# Side-chain choices for a minibinder against a KpsF/GutQ family protein

The target is a KpsF/GutQ family protein from Streptomyces, possibly a single domain of it. Its binding site is a largely nonpolar surface of helices and adjoining loops, with scattered charged residues.

Target sequence: MLHEAEAVRRASERLEPDVVAEALELLRTCTRLLICIGTGTSGLVAAKLAATFTVSGTPAVFLNASNALHGGLGLIQTGDIAIVVSNSGRTAETLQVAQQLNELDIPVIALTGDTQAPLAHQADVVLDASVTAEACPLEMVPTASAAVTLAMGDALAMSLAGRGGWSRGDLARVHPAGTLGAWARGQ

Starting minibinder, 65 residues in three helices: SNDEPRFYAILQVIENKKDFEEALKALIKAAEEEPDEELGAQKLFFAYKVKFAWQVFQVYKKYLN

Here is the predicted structure of the unmutated complex.
């Protein structure tokens, strides 16, 4: 967990305000659904982001990249925005989905650990989830990059919630159990 | 439940950089004072997620109102 914490701290120091502003502007133009796309580990990250956006007031769904290529793109309509997650930026099925999204004129935000990879060329906005910890031989597991990707997506979702006027009542409505209401009322 | 509700509340009530810096300092201090090493690391991870989200929210407020 310390490696993930340090990775998130370092990513926050690399934050490029103009790029983040482009992503937020694109997201707030969404008139229907935010489609969070990925496969494998990046699929798990995409699914978590969809859940976070949904519970914070931005309607979102997860679409597995493989399922998209086998009929799942039928979910997508004008007014949707896509977030496409691939840490390598080279995942073949994810690249094919991004190409199809471009042909459908669906705006694409890429979350990738490699801004030089092919996925970056398919996206309208590229958010850099790269980590320096994976250059260390002992840190070859991609958990740090997943943590940065989740932290960045969570930050976007929370910013949209703030703009949307989410109240303590809205938080209580979607989290009826336990400590949410008490915390919102000042404990 | 998880720390998401606190995360929402922190972002929505922190509108002043000084207030944010004090809140972040308190979160980091709580992590440092945690006797369980693994729980302390989880608290530190949360603190840095809050910092990241606050920076993104400042971008939102400045450029997108």
């Amino acid at each position: 967990m310390l490696h993930e914490a340090e990775a998130v701290r370092r990513a926050s120091e690399r934050l490029e305000p103009d790029v983040v502003a482009e992503a937020l502007e694109l997201l707030r133009t969404c008139t229907r659904l935010l489609i969070c796309i990925g496969t494998g580990t990046s699929g798990l990250v995409a699914a978590k982001l969809a859940a976070t956006f949904t519970v914070s007031g931005t309607p979102a769904v997860f679409l597995n990249a493989s399922n998209a290529l086998h009929g799942g793109l039928g979910l997508i309509q004008t007014g949707d925005i896509a977030i496409v997650v691939s840490n390598s930026g080279r995942t073949a099925e994810t690249l094919q989905v991004a190409q199809q999204l471009n042909e459908l004129d669906i705006p694409v935000i890429a979350l990738t650990g490699d801004t030089q990879a092919p996925l970056a060329h398919q996206a309208d906005v590229v958010l850099d989830a790269s980590v320096t910890a994976e250059a260390c031989p002992l840190e070859m597991v991609p958990t740090a990059s997943a943590a940065v990707t989740l932290a960045m997506g969570d930050a976007l979702a929370m910013s949209l919630a703030g703009r949307g006027g989410w109240s303590r009542g809205d938080l209580a409505r979607v989290h009826p159990a336990g400590t949410l209401g008490a915390w919102a009322r000042g404990q | 439940s998880n720390d998401e509700p606190r995360f929402y509340a922190i972002l929505q009530v922190i509108e002043n950089k000084k207030d944010f810096e004090e809140a972040l300092k308190a979160l980091i201090k709580a992590a440092e004072e945690e006797p369980d090493e693994e729980l302390g690391a989880q608290k530190l991870f949360f603190a840095y997620k809050v910092k990241f989200a606050w920076q993104v929210f400042q971008v939102y407020k400045k450029y997108l109102n």

All structures and binding outcomes here come from computation rather than experiment. Each variant mutates the reference, the best binder so far, and is compared with it.

## Phenylalanine 52 to leucine

In binder helix 3, Phe52 touches target Val8, Ala11, Ser12, Leu15, Ala151 and Met152. Is leucine favourable or unfavourable for binding?

Result: Favourable, in the prediction. Leu52 gives up target Val8 and Ala11 but keeps the rest, while binder Val56 gains target Leu24. A smaller nonpolar side chain may let the helix settle better. This variant becomes the reference.

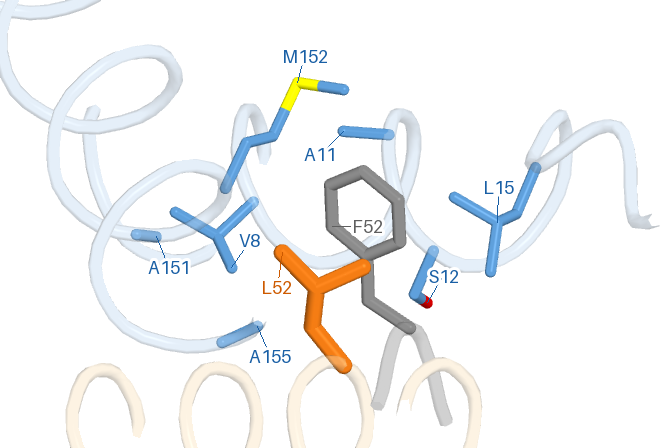
Phenylalanine 52 to leucine, with the old side chain gray, the new one orange and target residues, including Leu15 and Met152, blue. Throughout, dashed lines are the polar contacts of just the one model drawn; the text follows the consensus of the predictions, so the two can differ.

## Phenylalanine 45 to tryptophan and tyrosine 60 to threonine

In binder helix 3, Phe45 meets target Met1, Glu4, Ala5, Val8 and Ala147, while Tyr60 meets target Leu24, Ser159 and Arg163. Does this pair hurt or help binding?

Result: It hurts predicted binding, so the reference stands. Trp45 loses target Ala147, and Thr60 only hydrogen-bonds to target Ser159. Extra bulk at 45 or lost packing at 60 could be responsible.

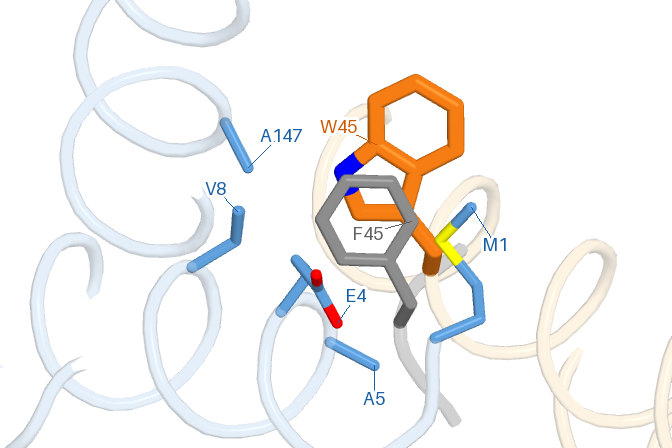
Phenylalanine 45 to tryptophan, beside target Met1, Glu4, Ala5, Val8 and Ala147.

## Alanine 23 to valine and phenylalanine 57 to serine

Binder Ala23, in helix 2, has no steady target contact. Binder Phe57, in helix 3, rests against target Ser159 and makes a backbone hydrogen bond to it. Is binding increased, decreased or unchanged?

Result: Increased, as modelled, and both mutations carry forward. Ser57 keeps the hydrogen bond, and Val23 makes no steady contact. Binder Ile10 and Ile14 gain target Met158. Removing the ring may make room for helix 1, but neither mutation is tested alone.

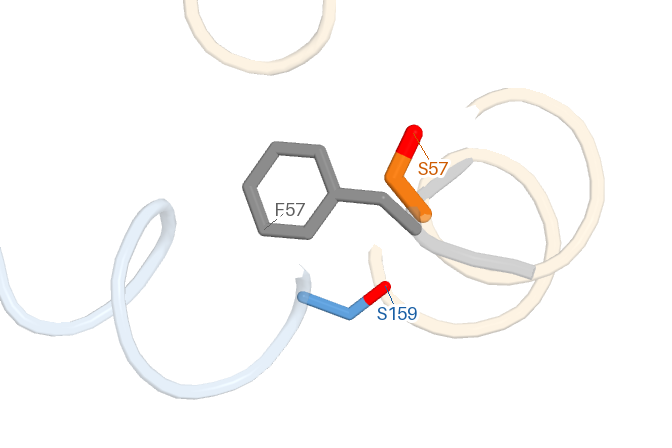
Phenylalanine 57 to serine near target Ser159, with the old binder overlaid on the new pose.

## Phenylalanine 7 to arginine and leucine 52 to alanine

Binder Phe7, in helix 1, contacts target Met158, Leu171 and Leu180. Binder Leu52 contacts target Ser12, Leu15, Ala151 and Met152. Do these mutations raise, lower or preserve binding?

Result: They lower predicted binding and are dropped. Arg7 touches target Met158 and forms a salt bridge with Asp154, while Ala52 only grazes target Ser12 and Ala155. Lost nonpolar contact at either position may outweigh the new charge pair.

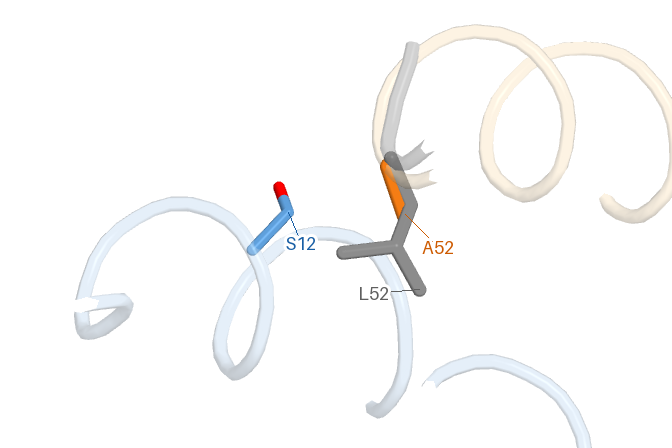
Leucine 52 to alanine near target Ser12, with the old binder overlaid on the new pose.

## Phenylalanine 7 to methionine

Binder Phe7 still lies against target Met158, Leu171 and Leu180. With methionine here, would binding get stronger?

Result: No, predicted binding stays about the same, and the reference stands. Met7 touches target Asp154 and Met158. Binder Glu4 gains a salt bridge to target Lys48 and a hydrogen bond to Thr52, perhaps offsetting the lost ring contacts.

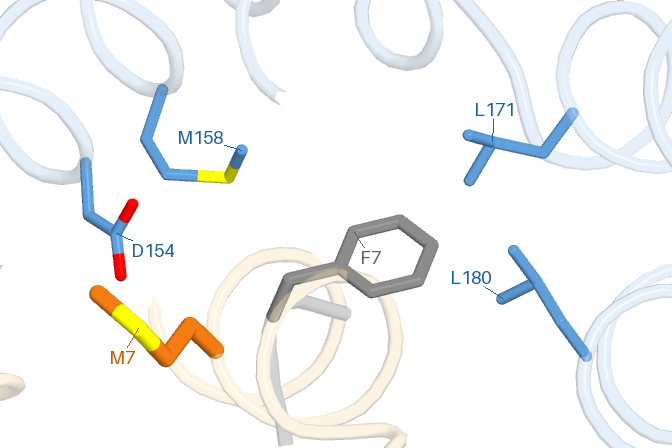
Phenylalanine 7 to methionine, among target Asp154, Met158, Leu171 and Leu180.

## Phenylalanine 7 to methionine and phenylalanine 45 to leucine

Binder Phe7 meets target Met158, Leu171 and Leu180, and binder Phe45 meets the target's N-terminal stretch and Ala147. Is replacing both favourable or unfavourable?

Result: Favourable, by prediction, and both mutations enter the reference. The binder shifts, with Met7 against target Asp154 and Leu45 against target Glu4, Ala5 and Val8. Since Met7 alone looks neutral, Leu45 probably supplies the gain, at least alongside Met7. Its smaller side chain may fit the target helix better.

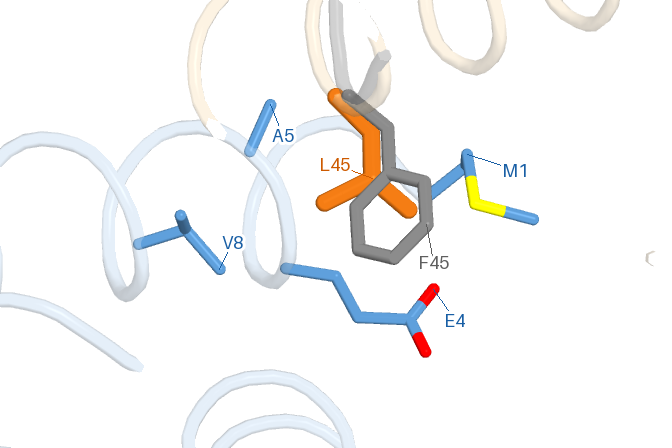
Phenylalanine 45 to leucine near target Met1, Glu4, Ala5 and Val8, with the old binder overlaid on the new pose.

## Tyrosine 8 to threonine and alanine 30 to valine

Binder Tyr8, in helix 1, touches target Met158, Ala161, Gly164 and Trp166 and hydrogen-bonds to the loop backbone. Binder Ala30, in helix 2, grazes target Thr179. Do the mutations hurt or help?

Result: Neither, as computed, so they are not kept. Thr8 only brushes target Met158, and Val30 has no steady contact. The contacts do not explain why losing so much costs so little.

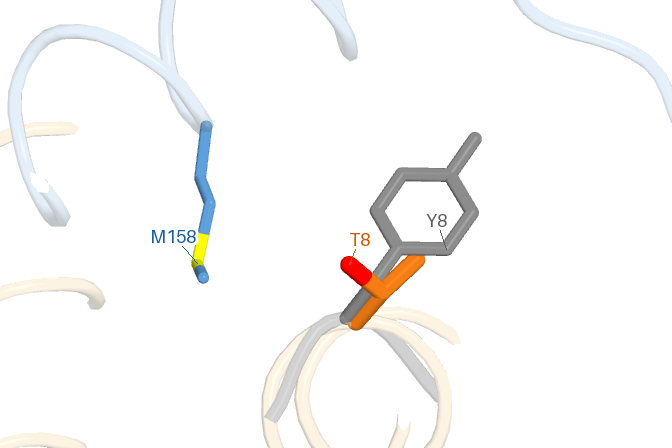
Tyrosine 8 to threonine near target Met158, with the old binder overlaid on the new pose.

## Leucine 27 to glutamine

Binder Leu27, in helix 2, lightly touches target Thr179 and Leu180. With glutamine, is binding increased, decreased or unchanged?

Result: Decreased, in the prediction, so Leu27 stays. Gln27 has no steady contact, the binder moves, and its Glu4 loses the bonds to target Lys48 and Thr52. A polar residue here may disturb how the binder's own helices fit together.

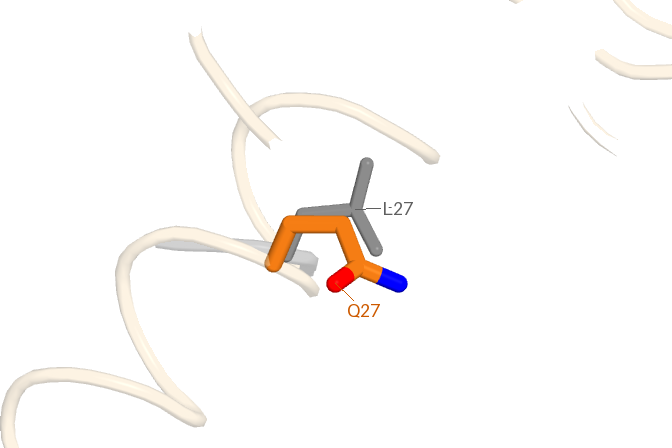
Leucine 27 to glutamine, with the old binder overlaid on the new pose and no target residue near enough to draw.

## Glutamate 4 to arginine and alanine 26 to valine

Binder Glu4, in helix 1, pairs with target Lys48, hydrogen-bonds to Thr52 and sits near negatively charged Asp154. Binder Ala26, in helix 2, makes a backbone hydrogen bond to target Thr179. Does this variant raise, lower or preserve binding?

Result: It preserves modelled binding, and the reference stands. Arg4 keeps the bond to target Thr52 but sits near positively charged Lys48, perhaps trading one repulsion for another. Val26 loses its hydrogen bond but touches target Thr179 and Leu180.

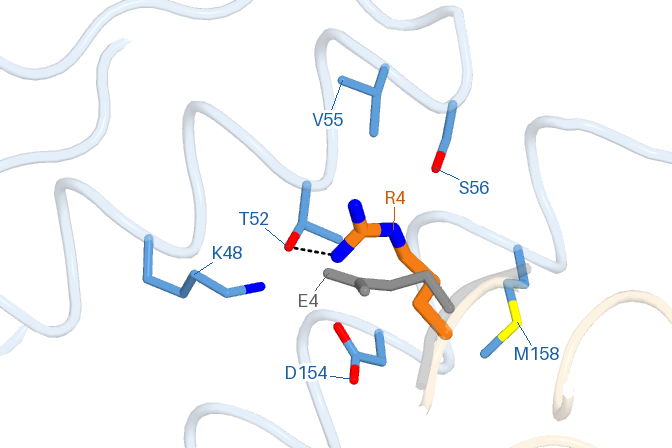
Glutamate 4 to arginine, near target Lys48, Thr52 and Asp154.

## Valine 59 to threonine

Binder Val59, in helix 3, nestles among target Pro17, Val20, Ala21 and Leu24. Would threonine make binding stronger?

Result: No, it is predicted to weaken instead, so Val59 stays. Thr59 loses target Leu24 but keeps the rest. Threonine resembles valine in shape, so its hydroxyl probably suits this nonpolar patch poorly.

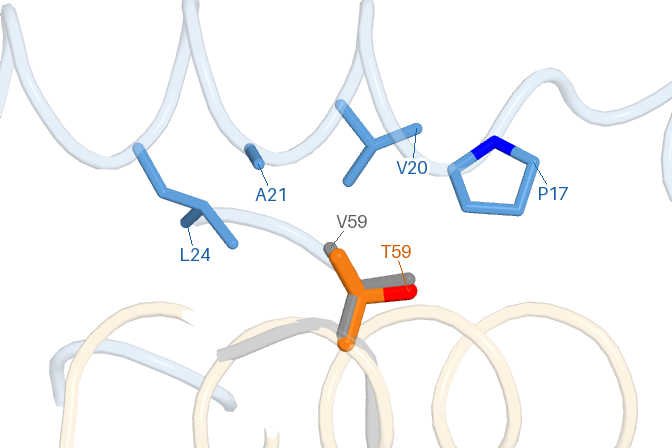
Valine 59 to threonine, among target Pro17, Val20, Ala21 and Leu24.

## Alanine 26 to histidine and alanine 53 to leucine

Binder Ala26 contacts target Thr179, and binder Ala53, in helix 3, contacts target Ala155. Is enlarging both favourable or unfavourable?

Result: Neither; the prediction looks neutral, and the reference stands. His26 adds target Trp183 and Leu53 adds target Met158. Binder Leu11 and Lys29 lose contacts, which may cancel those gains.

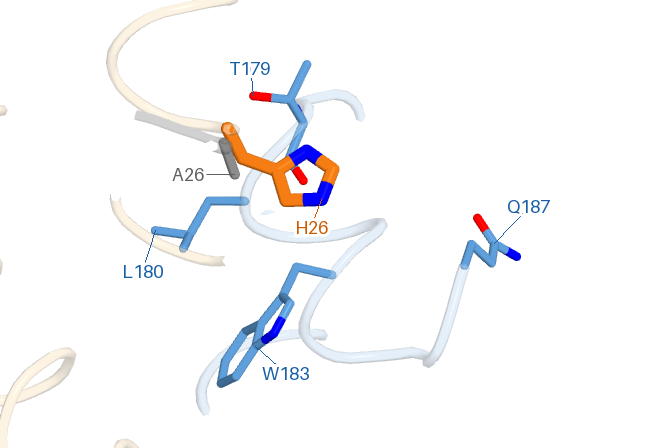
Alanine 26 to histidine, beside target Thr179, Leu180 and Trp183.

## Valine 13 to lysine

Binder Val13, in helix 1, touches target Trp166, Ser167, Arg168 and Trp183. Does lysine hurt or help binding?

Result: Neither, as modelled, and Val13 stays. Lys13 makes no lasting contact. Binder Tyr8 gains hydrogen bonds to the backbone of target Ala161 and Trp166, possibly compensating.

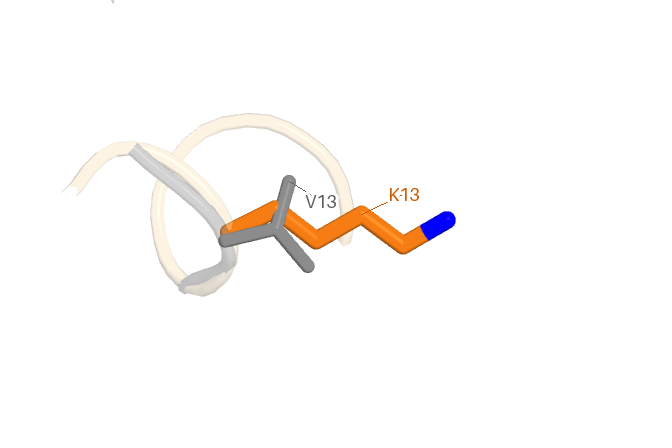
Valine 13 to lysine, with the old binder overlaid on the new pose and no target residue near enough to draw.

## Aspartate 19 to glutamate and tyrosine 63 to methionine

Binder Asp19, in helix 2, touches target Trp183. Binder Tyr63, late in helix 3, touches target Pro17 and Ala21. Is binding increased, decreased or unchanged?

Result: Essentially unchanged, by computation, so neither is kept. Glu19 adds a salt bridge with target Arg168, and Met63 meets target Ala21, Leu24 and Glu25. These positions may be too peripheral for such exchanges to matter.

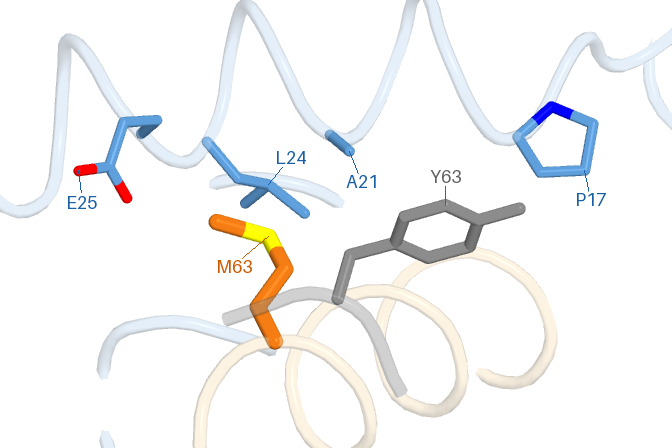
Tyrosine 63 to methionine, beside target Pro17, Ala21, Leu24 and Glu25.

## Leucine 11 to phenylalanine and valine 59 to tyrosine

Binder Leu11, in helix 1, leans on target Met158, and binder Val59 on target Pro17, Val20, Ala21 and Leu24. Do aromatic replacements raise, lower or preserve binding?

Result: They lower predicted binding sharply and are dropped. The binder shifts, and Phe11 has no steady contact. Tyr59 gains target Leu15 but loses Ala21 and Leu24. Either ring may be too bulky for its place.

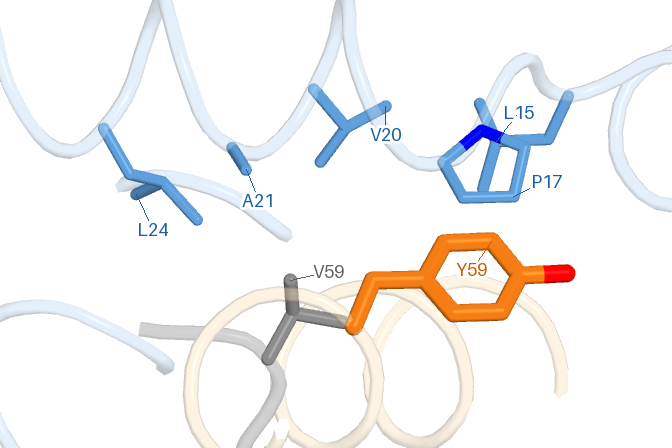
Valine 59 to tyrosine, among target Leu15, Pro17, Val20, Ala21 and Leu24.

## Leucine 44 to lysine and alanine 53 to isoleucine

In binder helix 3, Leu44 covers target Ala5 and Ala53 faces target Ala155. With both mutations, would binding get stronger?

Result: No, it is expected to weaken, and the reference stands. Lys44 scarcely reaches target Ala5, while Ile53 adds target Met158. The cause could be lost nonpolar cover at 44 or awkward branching at 53, where leucine appears tolerated.

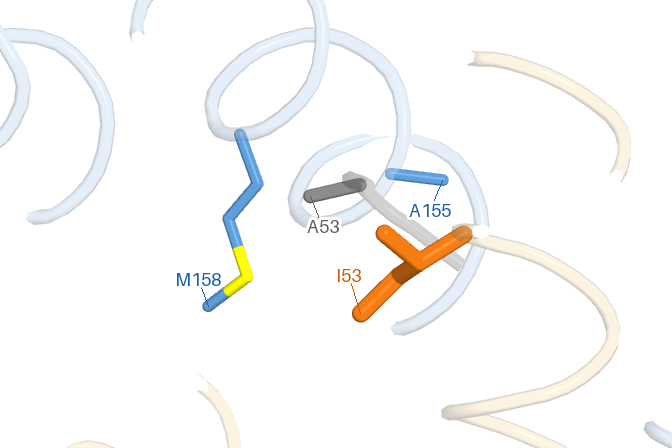
Alanine 53 to isoleucine, beside target Ala155 and Met158.

## Leucine 45 to asparagine and valine 59 to leucine

Binder Leu45 contacts target Glu4, Ala5 and Val8, and binder Val59 contacts target Pro17, Val20, Ala21 and Leu24. Is this pair favourable or unfavourable?

Result: Unfavourable, as predicted, so neither is kept. Asn45 retains only target Ala5, and Leu59 only target Pro17 and Val20. Polarity at 45, a poorer shape at 59, or both may be responsible.

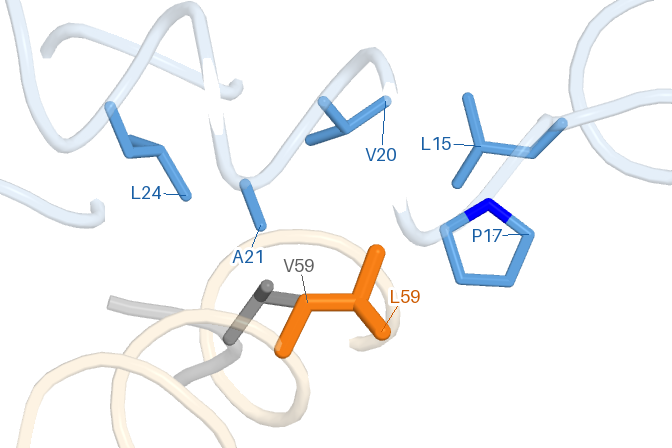
Valine 59 to leucine, among target Leu15, Pro17, Val20, Ala21 and Leu24.

## The overall best design and what the target wants

The best design carries phenylalanine 7 to methionine, alanine 23 to valine, phenylalanine 45 to leucine, phenylalanine 52 to leucine and phenylalanine 57 to serine. It is predicted to bind far better than the start, with a confidently modelled interface.

Final sequence: SNDEPRMYAILQVIENKKDFEEVLKALIKAAEEEPDEELGAQKLLFAYKVKLAWQVSQVYKKYLN

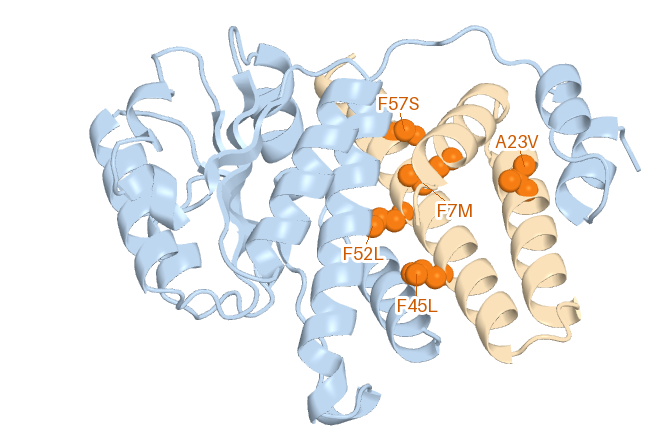
The final complex, with the target pale blue, the binder pale orange and side chains that differ from the start as orange spheres.

The predictions favour moderately sized nonpolar side chains along binder helix 3: leucine at 45 against target Ala5 and Val8, leucine at 52 against target Leu15 and Met152, and valine at 59 against target Val20 and Leu24. Every replacement at 59 loses target Leu24 and accompanies weaker predicted binding, though only threonine is tested alone. At binder position 57, serine suffices for the backbone hydrogen bond to target Ser159. Binder Tyr48, Val56 and Lys49, which pairs with target Asp154, also line the interface but are never varied.

Binder helices 1 and 2 cover target Met158, the following loop and Trp183, and appear more tolerant at positions 4, 8, 13, 19 and 26. The predictions favour keeping Leu27 despite its slight target contact, and avoiding polar replacements at 27 and 59. Less certainly, because the mutations come in pairs, they argue against large rings at 11, 45 and 59, polar residues at 44 and 45, and short side chains at 52 and 60.